Antibody substitutions against a glutathione peroxidase

The target is a glutathione peroxidase from Betaproteobacteria, or possibly one domain of it.

Target sequence: MTDAIARPELPDHLSIDPSSKFFVAAVFEHDIGIRFNGKDRNDVEEYSVSEGWVKVPAGKTLDRKGRPLLIKLKGTVEAYYR

Starting antibody Fv, numbered sequentially along VH and along VL: VH: QVQLVQSGAEVKKPGASVKVSCKAFGYDFTSKFLHWVRQAPGQGLEWVGWINPEAGNTNYAQKFQGRVTMTRDTSISTAYMELSRLRSDDTAVYYCARQKNGPVKLTIWGQGTMVTVSS VL: DIQMTQSPSSVSASVGDRVTIACRASESIGFYINWYQQRPGKAPQLLIYAAKYLYSGVPSRFSGSGSGTDFTLTINSLQPEDFATYYCQQFFMYPVTFGGGTKLEIK

Backbone model:
């Protein structure tokens, strides 16, 4: 396990989507928490701190590619390592 | 030490129900989704569904819709999977597994619970 | 549902060999694939996530590659502890589905 003790700074914009240019594999080696409007959420799939939003699944609704539909929620975002 | 500990083996008759428990240790139980995956003897892995322990909402594979119920009790950090109207092809080891951040990846698995359905 | 087809279903190899295991998705899944190892009588363990990223604690002799529909898991210089069954798993859409498994046996 090389570099396991080095934690990169959490980016302003992060996505769990491996196809996204905002996917940063190194941060996912660690335990990440997201607060939205002061409350932890465990279902965030993408966030932007500076733009103030998170993307979360909209229940069981599917997008046009058959994946869970994401909805954008505007608010105060804090990303942190747990 | 992060771990998931499941209830013991069950032997059931066709038509009965079974409820398997999965107790979490060493982490905030509500911070991660829990999945249930089963494996029939000598066969591969089959996803049953997940539960979000914080909100209690679920997503089941269509094959199990109407027969499976996943619940949790956050006060004892325990998730449950109940499968009803059992038939012989439900005989399998049932695993709970924790999804870690990022891509859906199952990083911590329970030891498995053998459920045998026989006449 | 996305069907994941693994090949071969079994392979016999010697310690020190290089082994490649294939997994094919019934439709494009991008990089939405993980690989697991399961030793007899044990729960599966994650090896590779998102097609190519080595999970923490997994030896560097394991590697993953591919995108879209065709994916491979490669084990360089097999060790005795590597004789197990390997599963691919897509997470592009629900239901989550696994490949049928590849049993790696000692020759």
């Amino acid at each position: 396990m090389t570099d396991a003790i080095a934690r990169p700074e959490l980016p302003d914009h992060l996505s769990i989507d491996p196809s996204s240019k905002f996917f940063v594999a190194a941060v996912f080696e660690h335990d990440i928490g997201i607060r939205f409007n002061g409350k932890d959420r465990n279902d965030v799939e993408e966030y932007s701190v500076s733009e103030g939003w998170v993307k979360v699944p909209a229940g069981k609704t599917l997008d046009r590619k058959g994946r869970p539909l994401l909805i954008k929620l505007k608010g105060t975002v804090e990303a942190y390592y747990r | 030490q992060v771990q998931l500990v499941q209830s013991g083996a069950e032997v059931k008759k066709p038509g009965a129900s079974v409820k398997v428990s999965c107790k979490a240790f060493g982490y905030d139980f509500t911070s991660k989704f829990l999945h249930w995956v089963r494996q029939a003897p000598g066969q591969g892995l089959e996803w049953v569904g997940w539960i979000n322990p914080e909100a209690g909402n679920t997503n089941y594979a269509q094959k199990f819709q109407g027969r499976v119920t996943m619940t949790r009790d956050t006060s004892i950090s325990t998730a449950y999977m109940e499968l009803s109207r059992l038939r012989s092809d439900d005989t399998a080891v049932y695993y709970c597994a924790r999804q870690k951040n990022g891509p859906v990846k199952l990083t911590i698995w329970g030891q498995g619970t053998m459920v045998t359905v026989s006449s | 549902d996305i069907q994941m087809t693994q090949s071969p279903s079994s392979v016999s190899a010697s310690v020190g060999d290089r082994v490649t295991i294939a997994c094919r998705a019934s439709e494009s899944i991008g990089f939405y694939i993980n690989w697991y190892q399961q030793r007899p009588g044990k729960a599966p363990q994650l090896l590779i996530y998102a097609a190519k990223y080595l999970y923490s604690g997994v030896p560097s002799r394991f590697s993953g590659s591919g995108s879209g529909t065709d994916f491979t898991l490669t084990i360089n210089s097999l060790q005795p502890e590597d004789f197990a069954t390997y599963y691919c798993q897509q997470f592009f859409m629900y239901p989550v589905t696994f490949g049928g498994g590849t049993k790696l046996e000692i020759k």

All structures and outcomes here are computed rather than measured, and real binding may differ.

Trial 1 combines VH T30N and VL Y49I, which are expected to weaken the complex greatly. In the starting design, our first template, VH Thr30 makes a backbone hydrogen bond to target Asn42, and framework residue VL Tyr49 hydrogen-bonds to target Glu29. The variant cannot be placed reliably on the target. An isoleucine side chain cannot hydrogen-bond, which may matter, but either substitution could be responsible.

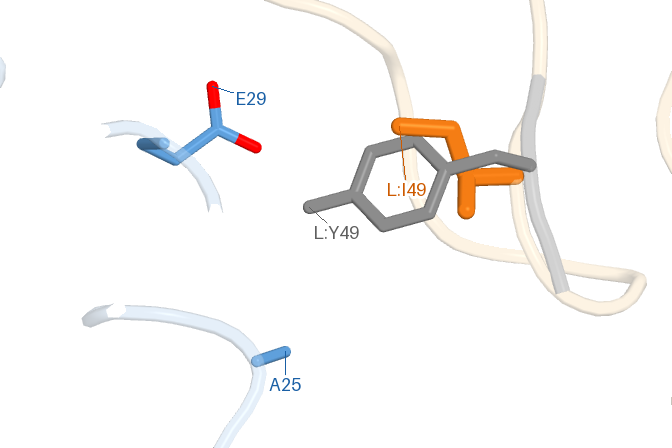
VL Y49I overlaid on the template pose near target Ala25 and Glu29, with the old side chain gray, the new one orange and target residues blue. In every panel, a dashed line is a polar contact in that particular model; the description keeps to bonds found in a majority of the models.

Trial 2 pairs VH S31D with VL F92N: predicted binding deteriorates sharply. VH Ser31 in CDR-H1 only grazes target Asn42 and Arg82, while VL Phe92 in CDR-L3 rests against target Arg67. Asparagine offers less packing surface than a ring, but with no dependable pose for the variant, the cause stays open.

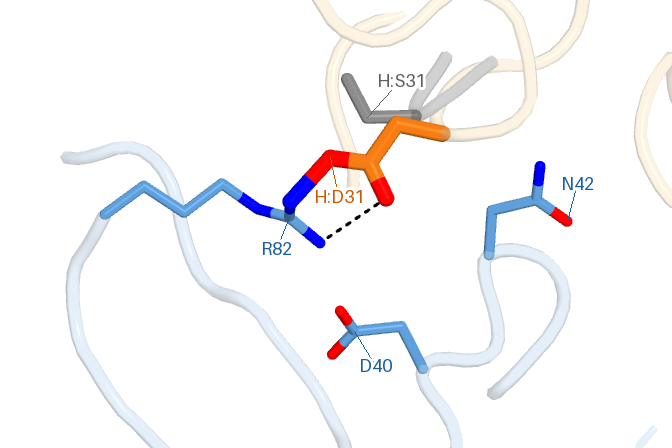
VH S31D beside target Asp40, Asn42 and Arg82.

When VH P103V and VL M93S enter the template in trial 3, modelled binding is much weaker. VH Pro103 in CDR-H3 lies against target Phe23, and VL Met93 against target Gly66. The new contacts are uncertain. Proline restricts the backbone, so replacing it might disturb loop shape as well as packing.

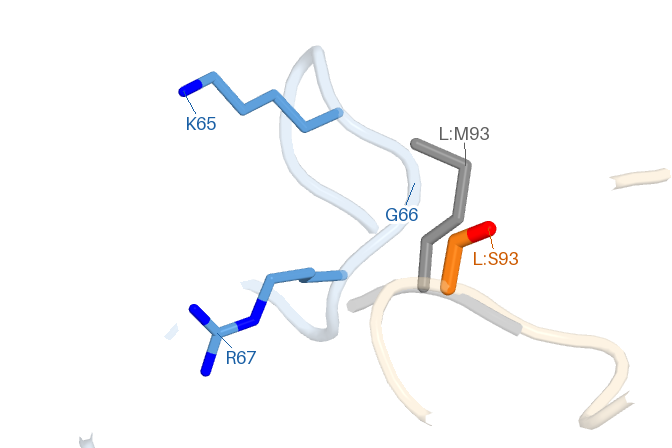
VL M93S beside target Lys65, Gly66 and Arg67.

With VH P103K and VL Y32L, trial 4 is predicted to rank far below the template. Lysine puts a charge where proline met target Phe23. Leucine cannot make the hydrogen bonds from VL Tyr32, in CDR-L1, to target Asp17 and Arg67. No trustworthy pose emerges, and the two effects cannot be separated.

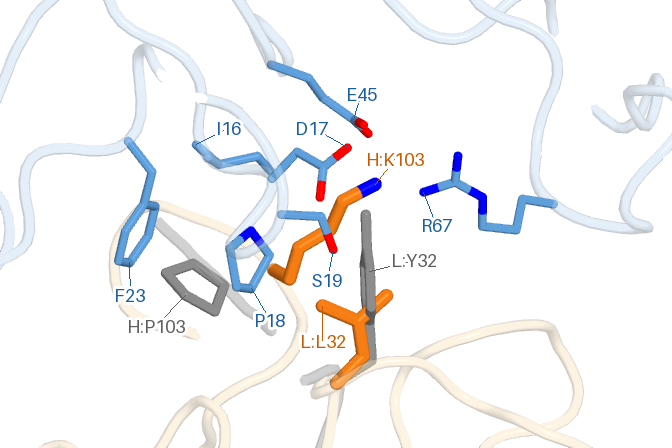
VH P103K and VL Y32L overlaid on the template pose near target Asp17, Pro18, Phe23 and Arg67.

Trial 5 makes VH N57E alone, and the predicted outcome is a large loss of affinity. This CDR-H2 asparagine has no persistent contact with the target, and the variant's placement is uncertain, so the contacts do not explain the loss.

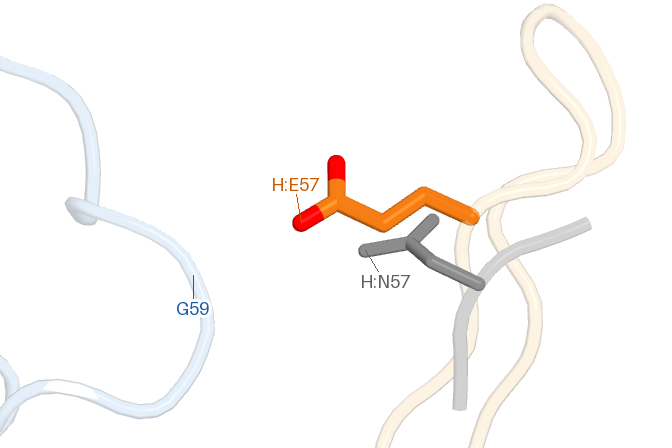
VH N57E near target Gly59.

In trial 6, VH F33T and VH G102E are expected to weaken the complex severely. VH Phe33 covers target Asn42 and Asp43, while VH Gly102 brushes target Ile16 and Phe28. Threonine may give up useful packing, and glutamate may not fit where glycine did, though there is no reliable pose to check either idea.

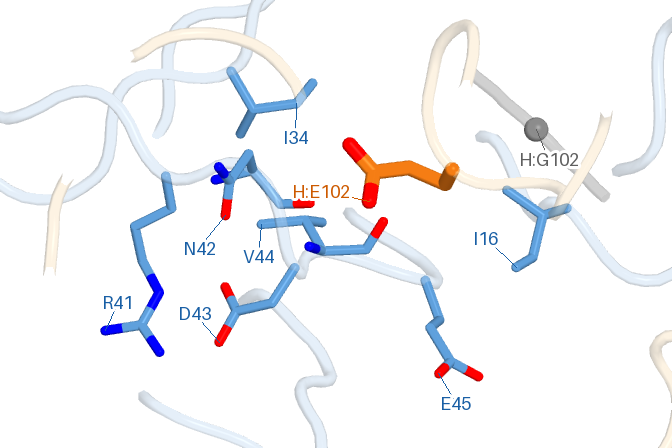
VH G102E with target Ile16, Asn42, Asp43 and Glu45 among its neighbours.

Trial 7 joins VH S31D to VL Y32R: computed binding falls steeply. Arginine would replace the tyrosine's hydrogen bond to target Arg67 with a nearby like charge, although its actual position is unresolved. VH S31D has now appeared in two large losses, but never alone.

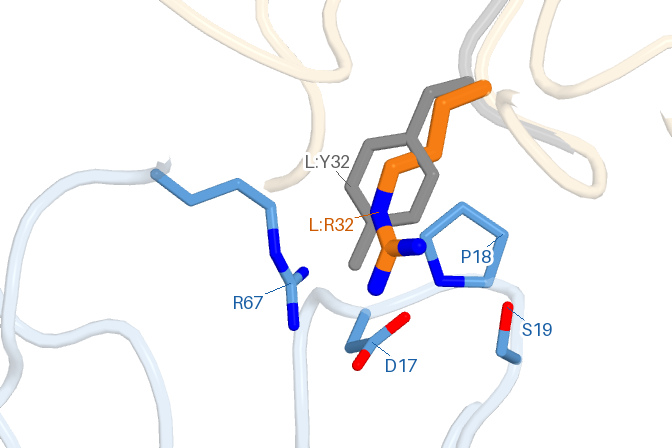
VL Y32R overlaid on the template pose near target Asp17, Pro18, Ser19 and Arg67.

When VL P95S is introduced in trial 8, predicted binding is weakened. This proline makes no lasting target contact, and the variant has no well-defined pose. One possibility is that it shapes CDR-L3 for the neighbouring residues that do touch the target.

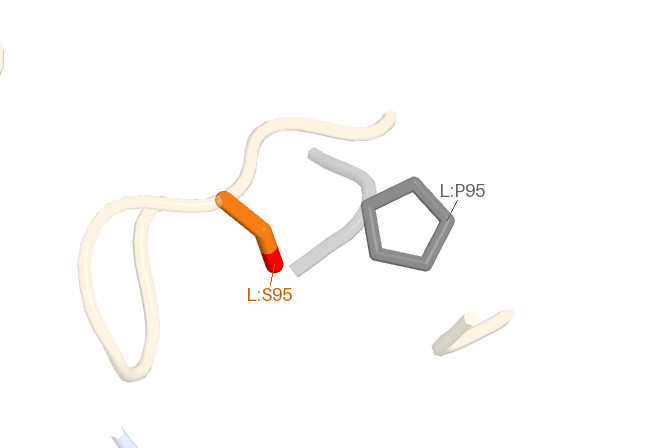
VL P95S overlaid on the template pose, with no target residue close enough to draw.

With VH K32H and VL M93G, trial 9 is predicted to rank above the template. VH Lys32 forms a salt bridge with target Asp31 but sits near positively charged target Arg82. Histidine, usually neutral, hydrogen-bonds to the same aspartate and plausibly eases the repulsion. VL Gly93 gives up the methionine's packing on target Gly66 and only skims target Lys65 and Arg67.

Elsewhere, VL Glu27 gains a salt bridge to target Lys65, VH Lys100 meets target His30, and VH Pro103 meets target Phe28, while VH Phe33 and VH Asn101 lose some contacts. Neither substitution can take sole credit, and both pass into the new template.

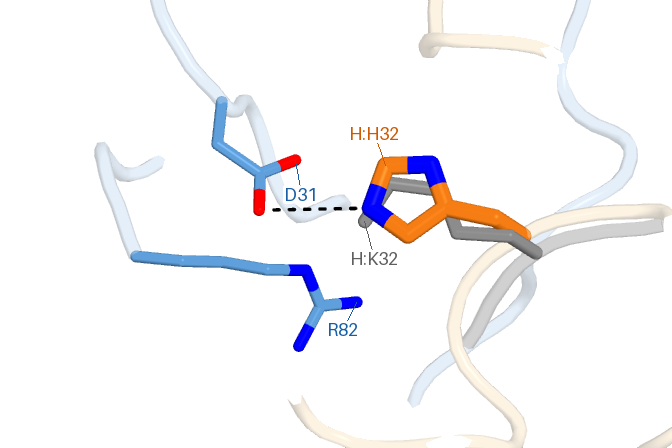
VH K32H beside target Asp31 and Arg82.

Trial 10 makes VL F31N and VL A50Y, and the prediction is a large drop in affinity. Both original residues sit against target Pro18. VL Asn31 hardly reaches it, while VL Tyr50 in CDR-L2 contacts both that proline and target Phe23. VH Pro103 loses its own contact with target Phe23, suggesting that the bulky tyrosine displaces existing packing. The missing phenylalanine ring could matter just as much.

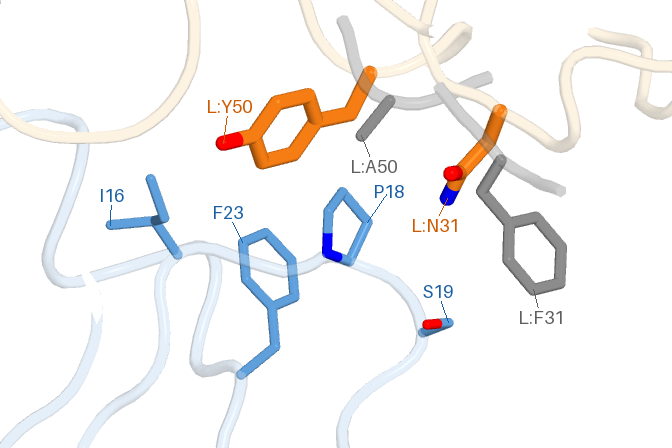
VL A50Y and VL F31N beside target Ile16, Pro18, Ser19 and Phe23.

In trial 11, VH E54A and VL F92D are expected to strengthen the complex. VH position 54 only grazes target Asn42, before and after. VL Phe92 lies against target Lys65 and Arg67, whereas aspartate forms salt bridges with both and keeps the backbone hydrogen bond to the arginine. VL Ser28 also gains a backbone hydrogen bond to target Lys65, and VH Pro103 reaches target Pro18. Charge complementarity with this basic loop is a likely explanation, though the pair does not isolate it. Both substitutions are carried forward.

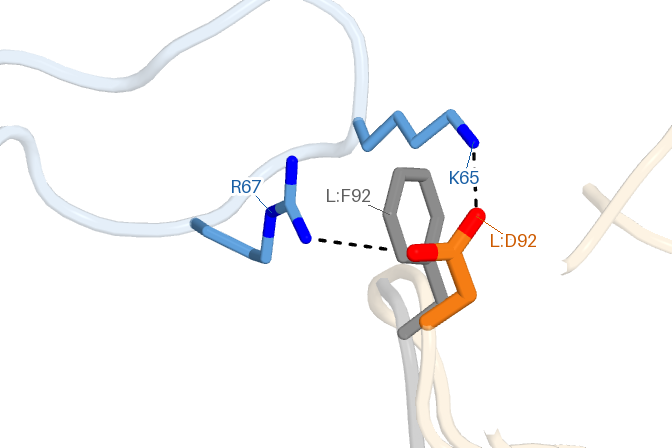
VL F92D beside target Lys65 and Arg67.

Trial 12 is VH N52L: modelled binding deteriorates greatly. VH Asn52 in CDR-H2 hydrogen-bonds to target Asn42. Leucine, similar in size but nonpolar, scarcely touches that residue, and VH Phe33 loses its packing there too. The amide therefore seems to secure this part of the interface.

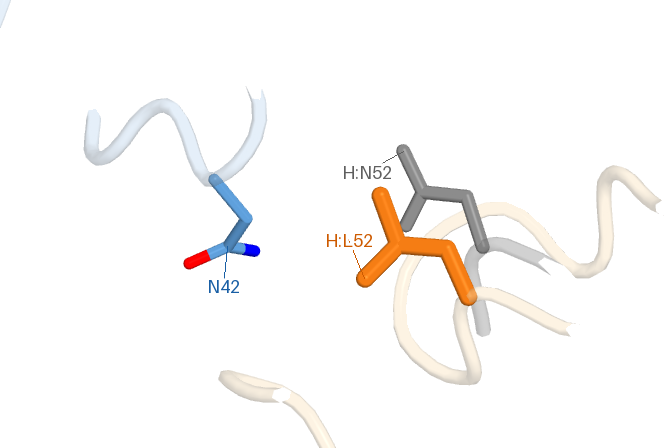
VH N52L beside target Asn42.

When VL Y94Q is introduced in trial 13, binding is predicted to weaken. Both residues make a backbone-to-backbone hydrogen bond with target Lys65, but only tyrosine lies across target Gly66 and Arg67. Its broad ring probably supplies packing that a flexible glutamine does not.

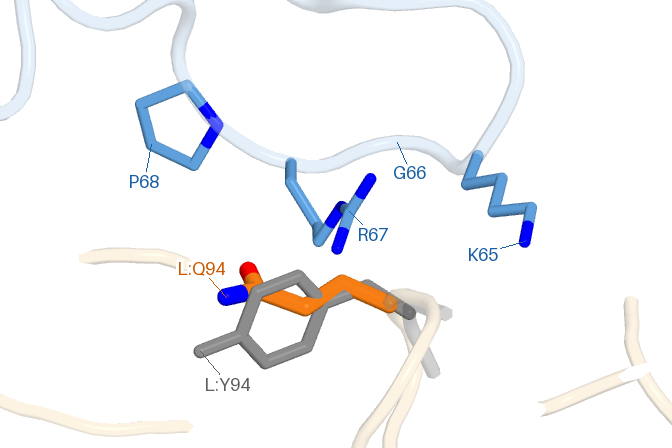
VL Y94Q beside target Lys65, Gly66, Arg67 and Pro68.

With VL Y32N, trial 14 is predicted to rank far above the template. At this stage VL Tyr32 hydrogen-bonds to target Asp17 and Ser19 and presses on target Asp17 and Pro18. Asparagine makes only glancing contact with the latter pair. VL Tyr49 gains packing on target Glu29 as VH Lys100 loses it. These contacts do not explain so large a gain. Leucine and arginine at VL position 32 came with other substitutions in an earlier template, so they establish no rule about size. VL Y32N joins the template.

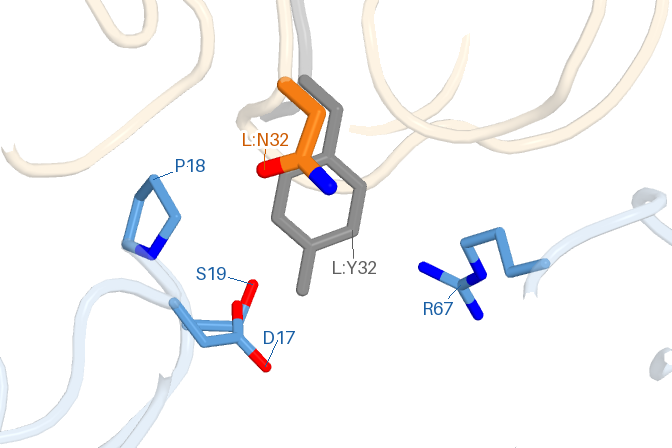
VL Y32N beside target Asp17, Pro18, Ser19 and Arg67.

Trial 15 makes the reversion VL D92F, with a predicted loss of affinity. Phenylalanine lies against target Lys65 and Arg67, but the salt bridges disappear, as do the backbone hydrogen bonds from VL positions 92 and 28. This single substitution shows that the predictions prefer aspartate in this template, probably for its charge, and it stays.

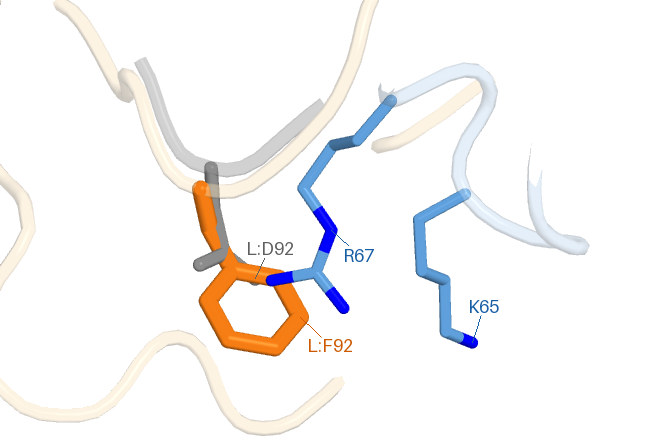
VL D92F beside target Lys65 and Arg67.

The best design is that of trial 14, predicted to bind far better than the start. It carries VH K32H and E54A together with VL Y32N, F92D and M93G.

Final sequence: VH: QVQLVQSGAEVKKPGASVKVSCKAFGYDFTSHFLHWVRQAPGQGLEWVGWINPAAGNTNYAQKFQGRVTMTRDTSISTAYMELSRLRSDDTAVYYCARQKNGPVKLTIWGQGTMVTVSS VL: DIQMTQSPSSVSASVGDRVTIACRASESIGFNINWYQQRPGKAPQLLIYAAKYLYSGVPSRFSGSGSGTDFTLTINSLQPEDFATYYCQQFDGYPVTFGGGTKLEIK

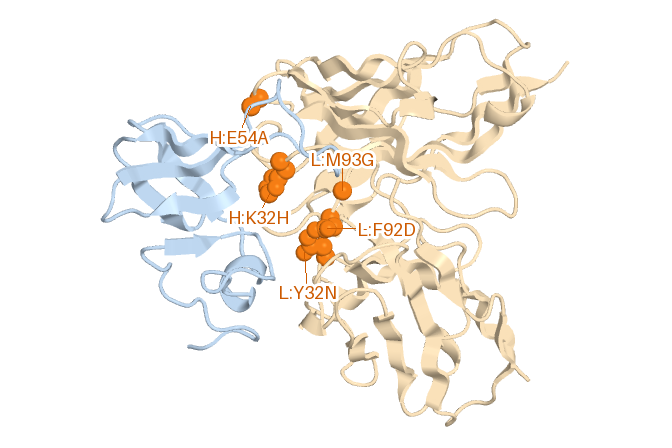
The final complex, with the target pale blue, the binder pale orange and side chains that differ from the start as orange spheres.

Against this target, the predictions favor acidic side chains facing its basic loop: VL Glu27 for target Arg64 and Lys65, and VL Asp92 for target Lys65 and Arg67, with aromatic VL Tyr94 alongside. They favor nonpolar packing around target Pro18 and Phe23, supplied by VL Phe31, Ala50, Tyr53 and Phe91 and by VH Pro103. Hydrogen bonds complete the interface, from VH Asn52 and the VH Thr30 backbone to target Asn42, from VH Asn101 to the backbone of target Ile32, and from VL Tyr49 to target Glu29. At VL position 32, asparagine is preferred to tyrosine despite touching less.

The predictions argue against leucine at VH 52, glutamate at VH 57, phenylalanine at VL 92, glutamine at VL 94 and serine at VL 95. Replacing VH Pro103 or VH Phe33, or enlarging VL Ala50, also looks risky, although that evidence comes only from paired substitutions.